# Minibinder variants against Clostridium botulinum MinC

The target is the probable septum site-determining protein MinC from Clostridium botulinum.

Target sequence: MHKDGVLIKGNREGINATIDMEKFASFEDMLNMLIKKLSKGKHFYKGTTLILNVNLSLIKKNDIKKLKESLLNEIELNEIIFEQLEQESNIQTKIFNGVYEGKTKFIRRTVRSGQCLNYPGNIVIIGDVNSGAEVHAAGNIIVLGSLKGSVNAGNTGNKKSIIAAFLLEPEILKIADVITISPDGLDKPRYPEIAKVKDGTIIVEPYLANKYI

Starting binder sequence: DEDEELELESSKSVLIVLRLLREFAAENREAYLQDEPDPEAEDESARFFTREQRAVLRELREEVLEFAERANAEERRRQ

Predicted complex (target, then binder):
Amino acid sequence: MHKDGVLIKGNREGINATIDMEKFASFEDMLNMLIKKLSKGKHFYKGTTLILNVNLSLIKKNDIKKLKESLLNEIELNEIIFEQLEQESNIQTKIFNGVYEGKTKFIRRTVRSGQCLNYPGNIVIIGDVNSGAEVHAAGNIIVLGSLKGSVNAGNTGNKKSIIAAFLLEPEILKIADVITISPDGLDKPRYPEIAKVKDGTIIVEPYLANKYI
Amino acid sequence: DEDEELELESSKSVLIVLRLLREFAAENREAYLQDEPDPEAEDESARFFTREQRAVLRELREEVLEFAERANAEERRRQ
């Protein structure tokens, strides 16, 4: 049960641990409980992936490193994936503070060089956006494929709009009035990424749980 | 193709698509960490994605397309 603040479940993805930080007086108390519970099933967890669902805003950055090192040393896991524990209202607010009320247009095709899409709402492309292609939206832009062209989200000035892609390798990213050209990290692992404005600049980050290799 | 364009009248559809993208990526994490594409593959997509990544993408696209079609049909019935 969740009374002790740690729930462990197994599934085909690996072992899931859900942590309620508010049940613990300190990070150390949480870490000790987590190790205690995982140690009871150590033989079953050996060589597996642990998915750790926790509100990362309640854990100091240095403590995340300590957590990973302690778990890998004590439990012999193959890897640990950190996932932000999502509260329903916070998740919706955090993701869609921009253009929740707008219409969404779903387009099944590839946007090719010289083509330009423009829509006064959100755009979801079930396909690719090739080099030399342009996609402009008043809201969010999601590309279920490779995004190699130029995209302009939140073009009405909404800095909380986002751009997400299965493979994000754009020529130009623009969100509202913020522009970045050819984001760094050309040799990054091929995983979905999200681009958003933070502190006046566009940042690109994995659209996955936090992870430590 | 343009004949398959869909239009939804709900901002929550973007949240659902974003959730699906994250869930599919998390469920198939191995596809992103272990294998590398074959830069000499005949298929252009295989030069950028492993076989597992392409399978994940195909399933994600199908799920999102099915969601979009259902949402569009529901909106038409209500009009």

Every structure and every change in binding described here comes from computation, not from measurement.

## 1. D35G

The starting design serves as the reference until a mutant outranks it. Its D35 lies in a loop, with no steady contact to MinC. With D35G, the binder is predicted to bind about as strongly. The pose shifts and the glycine backbone hydrogen-bonds to target R190, to no evident benefit.

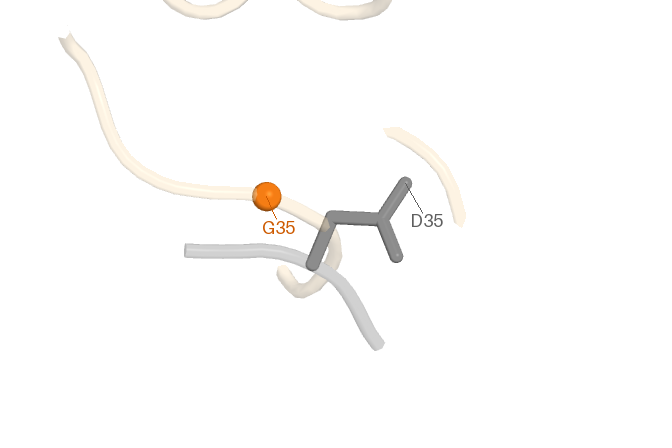
D35G, with no target residue near enough to draw; close-ups show old side chains in gray, new ones in orange and target residues in blue. In every panel, a dashed line is a polar contact in that particular model; the discussion ignores those that don't recur across predictions.

## 2. R22F/A25Y

In binder helix 1, R22 lies against target Y207 and L208, and A25 against target P192 and L208. If you make R22F/A25Y, predicted binding stays put. The rings additionally reach target A209 and Y191, but binder L21 loses target Y207 and binder Y32 loses target Y191. Gains and losses may cancel, and the reference stands.

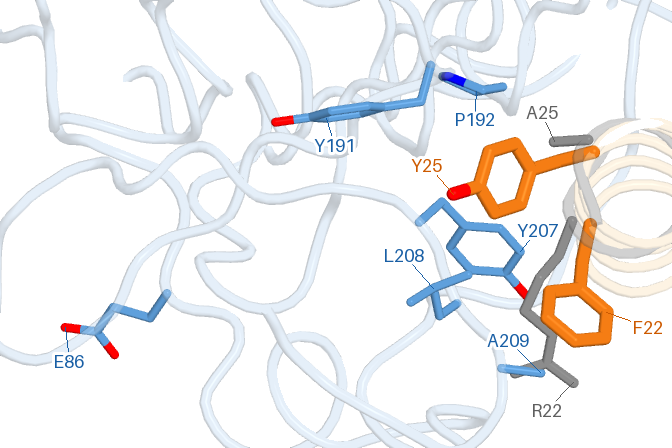
R22F/A25Y with target Y191, P192, Y207, L208 and A209.

## 3. V17F

Binder V17, in helix 1, nestles among target F106, V124 and I142. Predicted affinity for V17F: compromised. Phenylalanine keeps only the F106 contact, which suggests that the ring is too large for this hydrophobic recess. Valine stays.

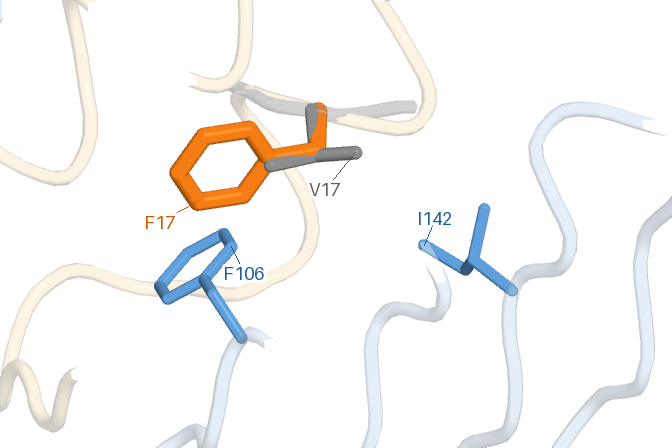
V17F with target F106 and I142, the old binder overlaid on the new pose.

## 4. S11D/R29P

In binder helix 1, S11 hydrogen-bonds to the backbone of target Y100 and touches target E101, while R29 has no steady partner. Consider S11D/R29P, which tends to leave modelled binding alone. Aspartate only grazes target K103, proline makes no lasting contact, and binder V14 leaves target N122 and N140. New contacts near the binder's N-terminus may compensate. Neither replacement is kept.

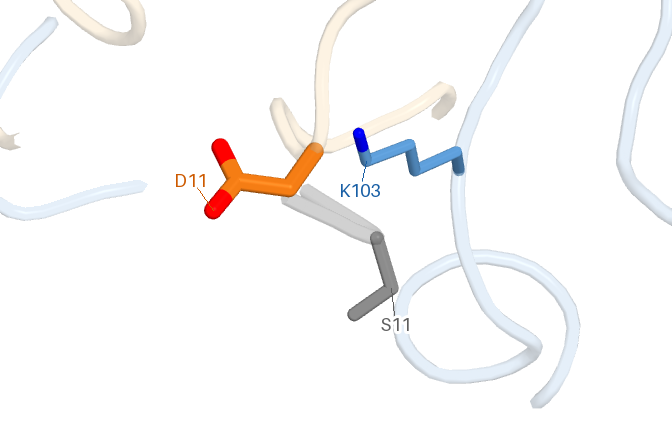
S11D with target K103, the old binder overlaid on the new pose.

## 5. L6F/R29P/L57I

L6, in the binder's strand, pairs backbone to backbone with target F106. Binder R29 has no steady contact, and L57 in helix 3 touches target L144, G145 and F166. Given L6F/R29P/L57I, the binder is expected to bind much as before. F6 pairs with target R108 instead, and I57 retains only target F166. The strand seems to tolerate a change of partner, and the reference holds.

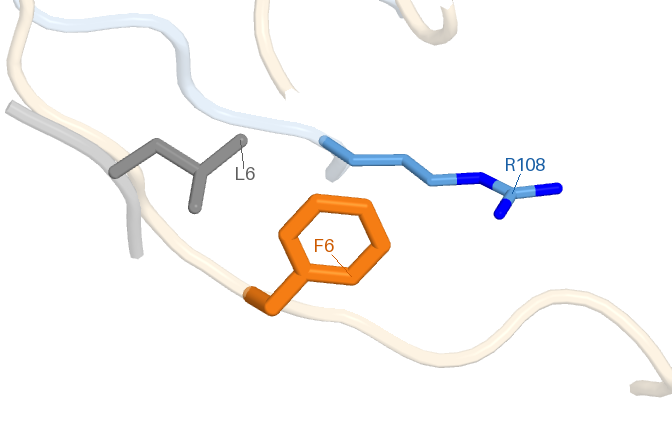
L6F with target R108, the old binder overlaid on the new pose.

## 6. E7Y/E9Y

Binder E7, in the strand, touches target K103 and hydrogen-bonds to target Y119. E9, in the following loop, forms a salt bridge with that lysine. If you make E7Y/E9Y, computed binding goes down. The tyrosines settle against target K105, I107 and Y119, probably a poor exchange for two carboxylates beside a positive charge. Both glutamates stay.

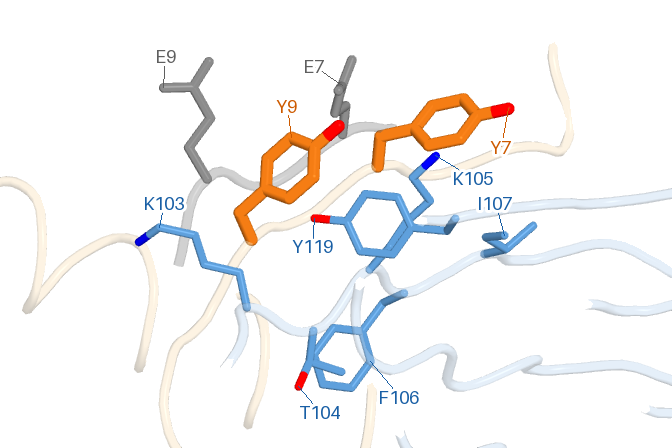
E7Y/E9Y with target K103, K105, I107 and Y119.

## 7. E27R/F48Q/V56Y

Binder E27 in helix 1 has no steady partner, the backbone of F48 in helix 2 hydrogen-bonds to target R190, and V56 in helix 3 touches target F166. Predicted affinity for E27R/F48Q/V56Y: essentially unaltered. Y56 still meets F166, while R27 and Q48 make no lasting contact. A new bond from binder N28 to R190 may offset the lost one. The mutant is set aside.

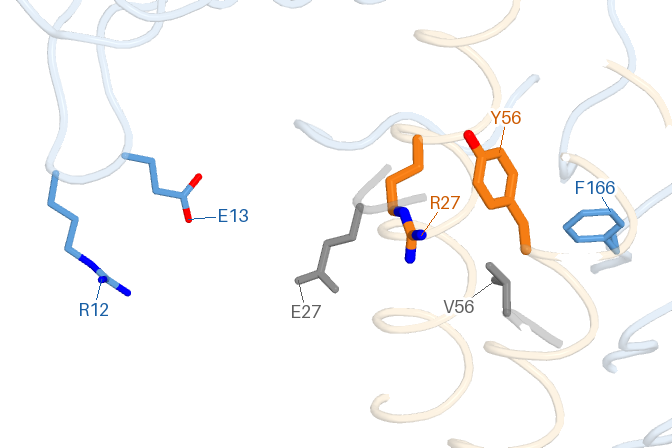
V56Y and E27R with target R12, E13 and F166.

## 8. V14H/L18I

In binder helix 1, V14 rests against target N122 and N140, and L18 against target I142, I162 and Y207. Consider V14H/L18I, which tends to worsen predicted binding. Histidine hydrogen-bonds to both asparagines, and isoleucine trades target I162 for F96. Burying a polar ring may be costly, or the beta-branched isoleucine may fit less well; the pair cannot separate these. The reference stands.

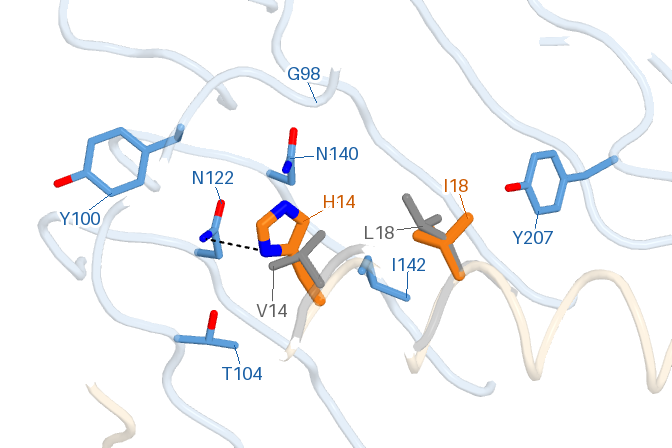
V14H/L18I with target N122, N140, I142 and Y207, the old binder overlaid on the new pose.

## 9. E9G/A26P/Y32A

Binder E9 forms the salt bridge to target K103. In helix 1, A26 grazes target L208, and Y32 lies across target F166, R190, Y191 and P192. With E9G/A26P/Y32A, the binder is predicted to bind far less strongly, and the mutant is dropped. The complex cannot be modelled reliably, so new contacts are unknown. The lost charge, the lost ring and a mid-helix proline could each contribute.

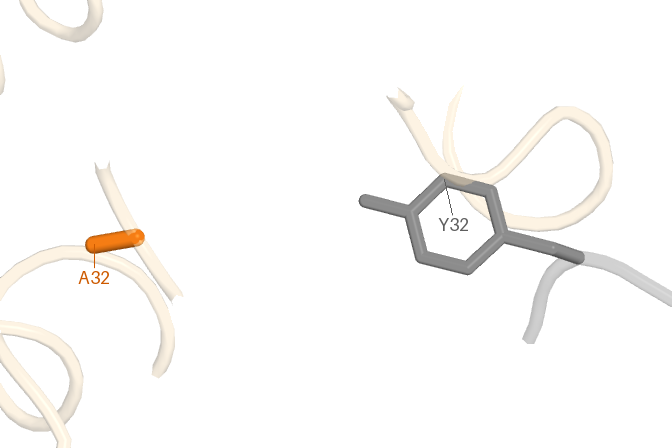
Y32A, the old binder overlaid on the new pose, with no target residue near enough to draw.

## 10. L6I/L21M

Binder L6 pairs with the backbone of target F106, and L21 in helix 1 touches target P192 and Y207. If you make L6I/L21M, predicted binding goes up, and this mutant becomes the reference. I6 keeps the pairing, while M21 reaches target A165, F166 and P192. Flexible methionine may fit this hydrophobic surface better, and isoleucine generally suits strands, but neither effect is isolated.

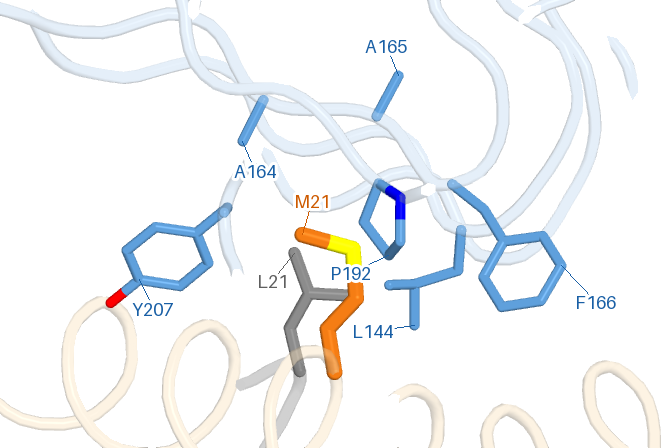
L21M with target L144, A164, A165, F166, P192 and Y207.

## 11. N28F/Y32A/D35G

In the new reference, N28 in helix 1 has no steady contact. Binder Y32 covers target F166 and R190 through P192, with hydrogen bonds to the target backbone, and binder D35 forms a salt bridge with R190. Predicted affinity for N28F/Y32A/D35G: improved. F28 now lies against target F166, R190 and Y191, A32 touches only R190, and G35 disengages. The new ring plausibly takes over the tyrosine's role. All three replacements join the reference.

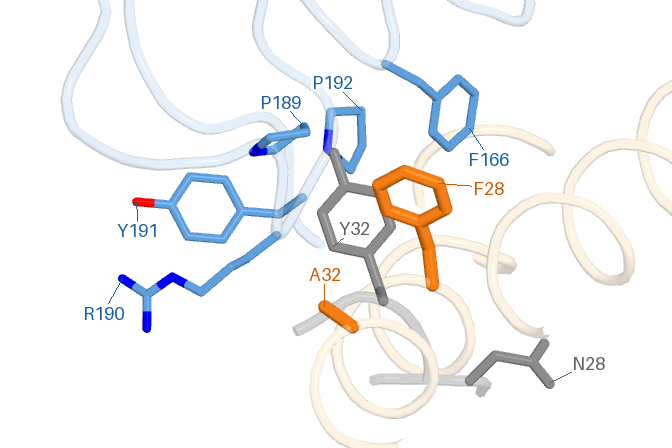
Y32A and N28F with target F166, R190, Y191 and P192, the old binder overlaid on the new pose.

## 12. I6F/L57I

Binder I6 pairs with target F106, and binder L57 now touches only target F166. Consider I6F/L57I, which tends to leave computed binding alone. As in mutant 5, F6 pairs with target R108 and I57 keeps F166. Both positions appear to accept other hydrophobic side chains, and the reference is unchanged.

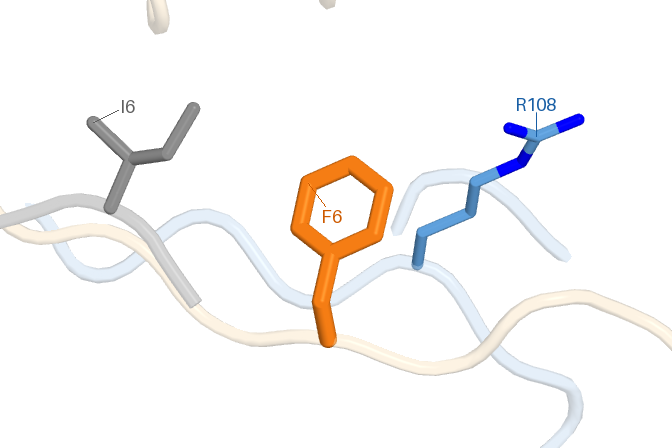
I6F with target R108, the old binder overlaid on the new pose.

## 13. I6G

Binder I6 engages target F106 through its backbone. With I6G, the binder is expected to bind less strongly. Glycine loses the pairing and only brushes target F106 and R108. Its flexibility probably loosens the strand, so even a backbone contact can depend on the side chain. Isoleucine stays.

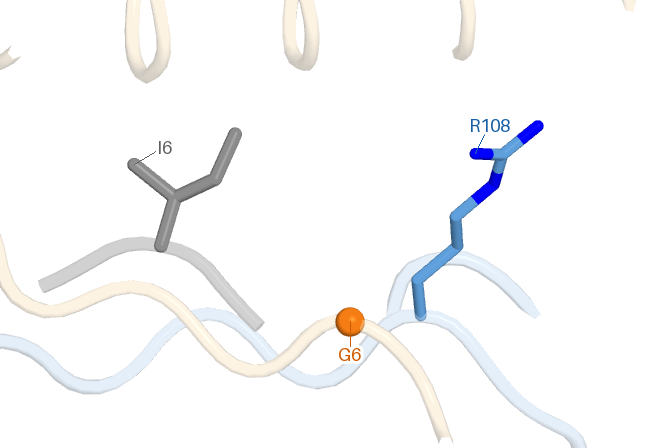
I6G with target R108, the old binder overlaid on the new pose.

## 14. F28I

Binder F28 sits against target F166, R190 and Y191. If you make F28I, predicted binding stays about level. Isoleucine touches target F166 and P192 in a shifted pose, suggesting that a nonpolar side chain can serve here without being aromatic. The reference keeps F28.

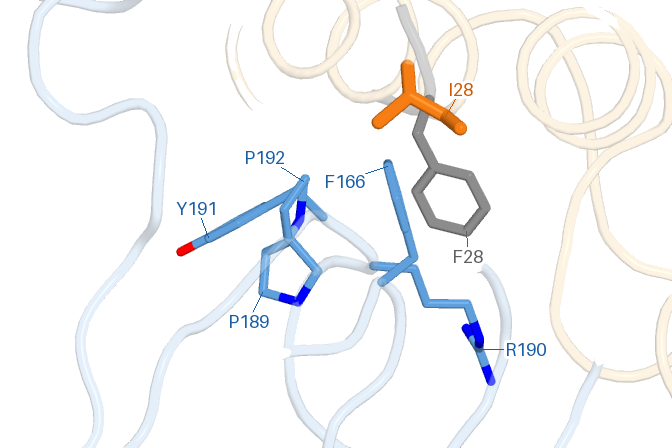
F28I with target F166, P189, R190, Y191 and P192.

## 15. E5Y/E9N/F28D

Binder E5, in the strand, and E9 form salt bridges with target K105 and K103 respectively, while binder F28 covers target F166, R190 and Y191. Predicted affinity for E5Y/E9N/F28D: severely compromised. No trustworthy pose emerges. Removing two charge pairs and placing a carboxylate by a hydrophobic patch are both plausible causes, and the mutant is discarded.

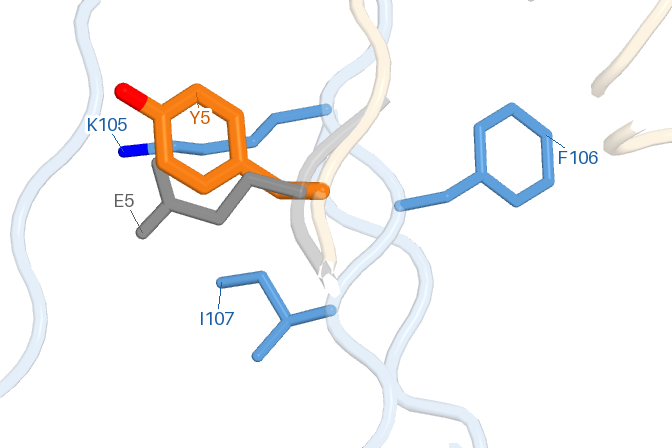
E5Y with target K105, F106 and I107.

## 16. R22F

Binder R22 runs along target Y207, L208 and A209, hydrogen-bonding to Y207 and the backbone of target I213. Consider R22F, which tends to leave modelled binding where it is. Phenylalanine covers the same stretch, adds target Q84 and forms a backbone hydrogen bond with A209. As in mutant 2, coverage seems to matter more than charge. Arginine remains.

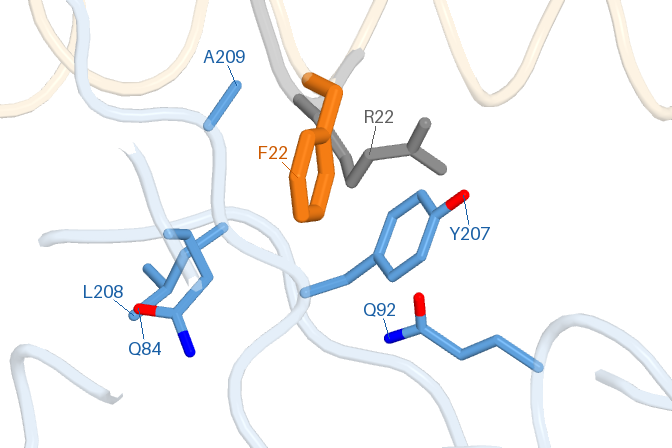
R22F with target Q84, Y207, L208 and A209, the old binder overlaid on the new pose.

## 17. L15E/F67M

Binder L15 in helix 1 touches target F96, and F67 in helix 3 touches target F106. With L15E/F67M, the binder is predicted to bind about as strongly. Glutamate only skims target V99, while methionine keeps F106. The F96 contact looks dispensable, and methionine seems an adequate substitute for the ring. Neither is carried forward.

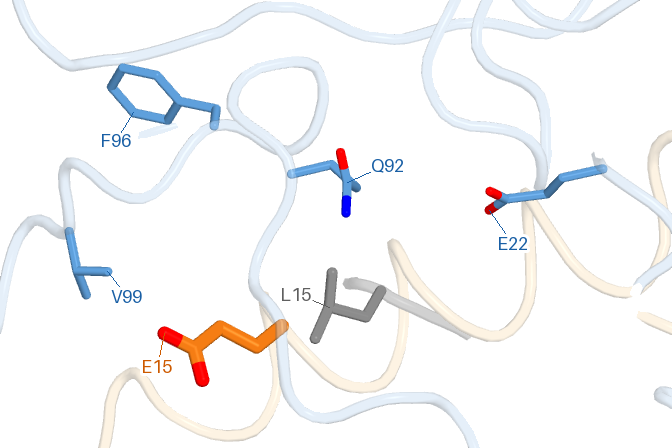
L15E with target E22, Q92, F96 and V99.

## 18. D3E

D3, in the binder's N-terminal loop, makes only glancing contact with target R108. If you make D3E, computed binding stays put. Glutamate brushes target R108 and R109, preserving the charge at what is probably a mobile edge. New salt bridges from binder D1 and E2 to target R112 bring no evident advantage, and the reference holds.

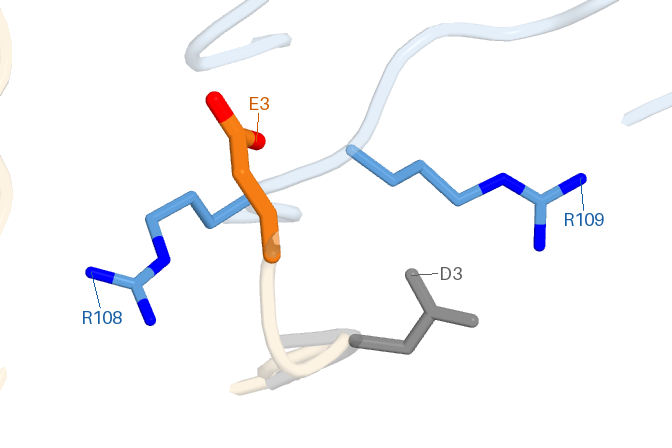
D3E with target R108 and R109, the old binder overlaid on the new pose.

## 19. S13P

Binder S13, near the beginning of helix 1, touches target F106. Predicted affinity for S13P: improved. Proline contacts both target T104 and F106, and binder S10 and S11 gain hydrogen bonds to target T104 and Y100 respectively. Proline is often tolerated in a helix's first turn, and here it may stiffen the junction with the strand while adding nonpolar contact. S13P is kept.

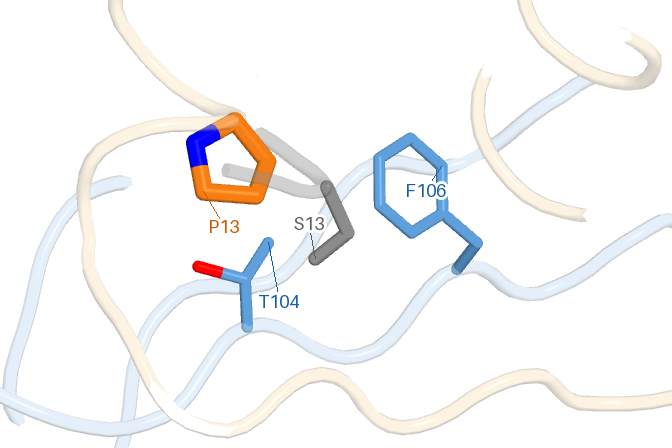
S13P with target T104 and F106.

## The best design and what MinC wants

Mutant 19 is the best overall. It carries L6I/S13P/L21M/N28F/Y32A/D35G, has a confidently modelled interface, and is predicted to bind far better than the start.

Final binder sequence: DEDEEIELESSKPVLIVLRLMREFAAEFREAALQGEPDPEAEDESARFFTREQRAVLRELREEVLEFAERANAEERRRQ

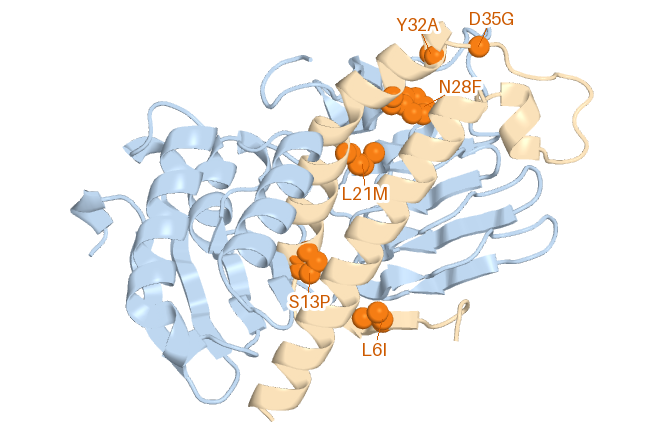
The final complex, with the target in pale blue, the binder in pale orange and side chains that differ from the start as orange spheres.

The predictions favor a binder strand that pairs with target T104 and F106 through binder positions 8 and 6. Position 6 accepts leucine, isoleucine or phenylalanine. Binder glutamates at 5, 7 and 9 complement target K105, Y119 and K103. Every mutant lacking E9 fares worse, although none changes it alone.

Along helix 1, the models favor proline at 13, compact valine at 17 against target F106, V124 and I142, and retention of the V14 and L18 pair. Binder M21 and a nonpolar residue at 28, phenylalanine or isoleucine, cover the patch around target F166, though the gains there come in combination with other replacements. Helix 3 completes the modelled interface with hydrophobic side chains against target F106, I126, L144 and F166, and a salt bridge from binder R61 to target D128 that no replacement tests.

The predictions are fairly indifferent to the replacements tried at binder positions 3, 15, 22, 57 and 67. They disfavor glycine at 6 and a bulky ring at 17. With less certainty, they also argue against stripping the glutamates from the strand region, placing proline at 26 or aspartate at 28, and removing Y32 without a hydrophobic side chain at 28 to take its place.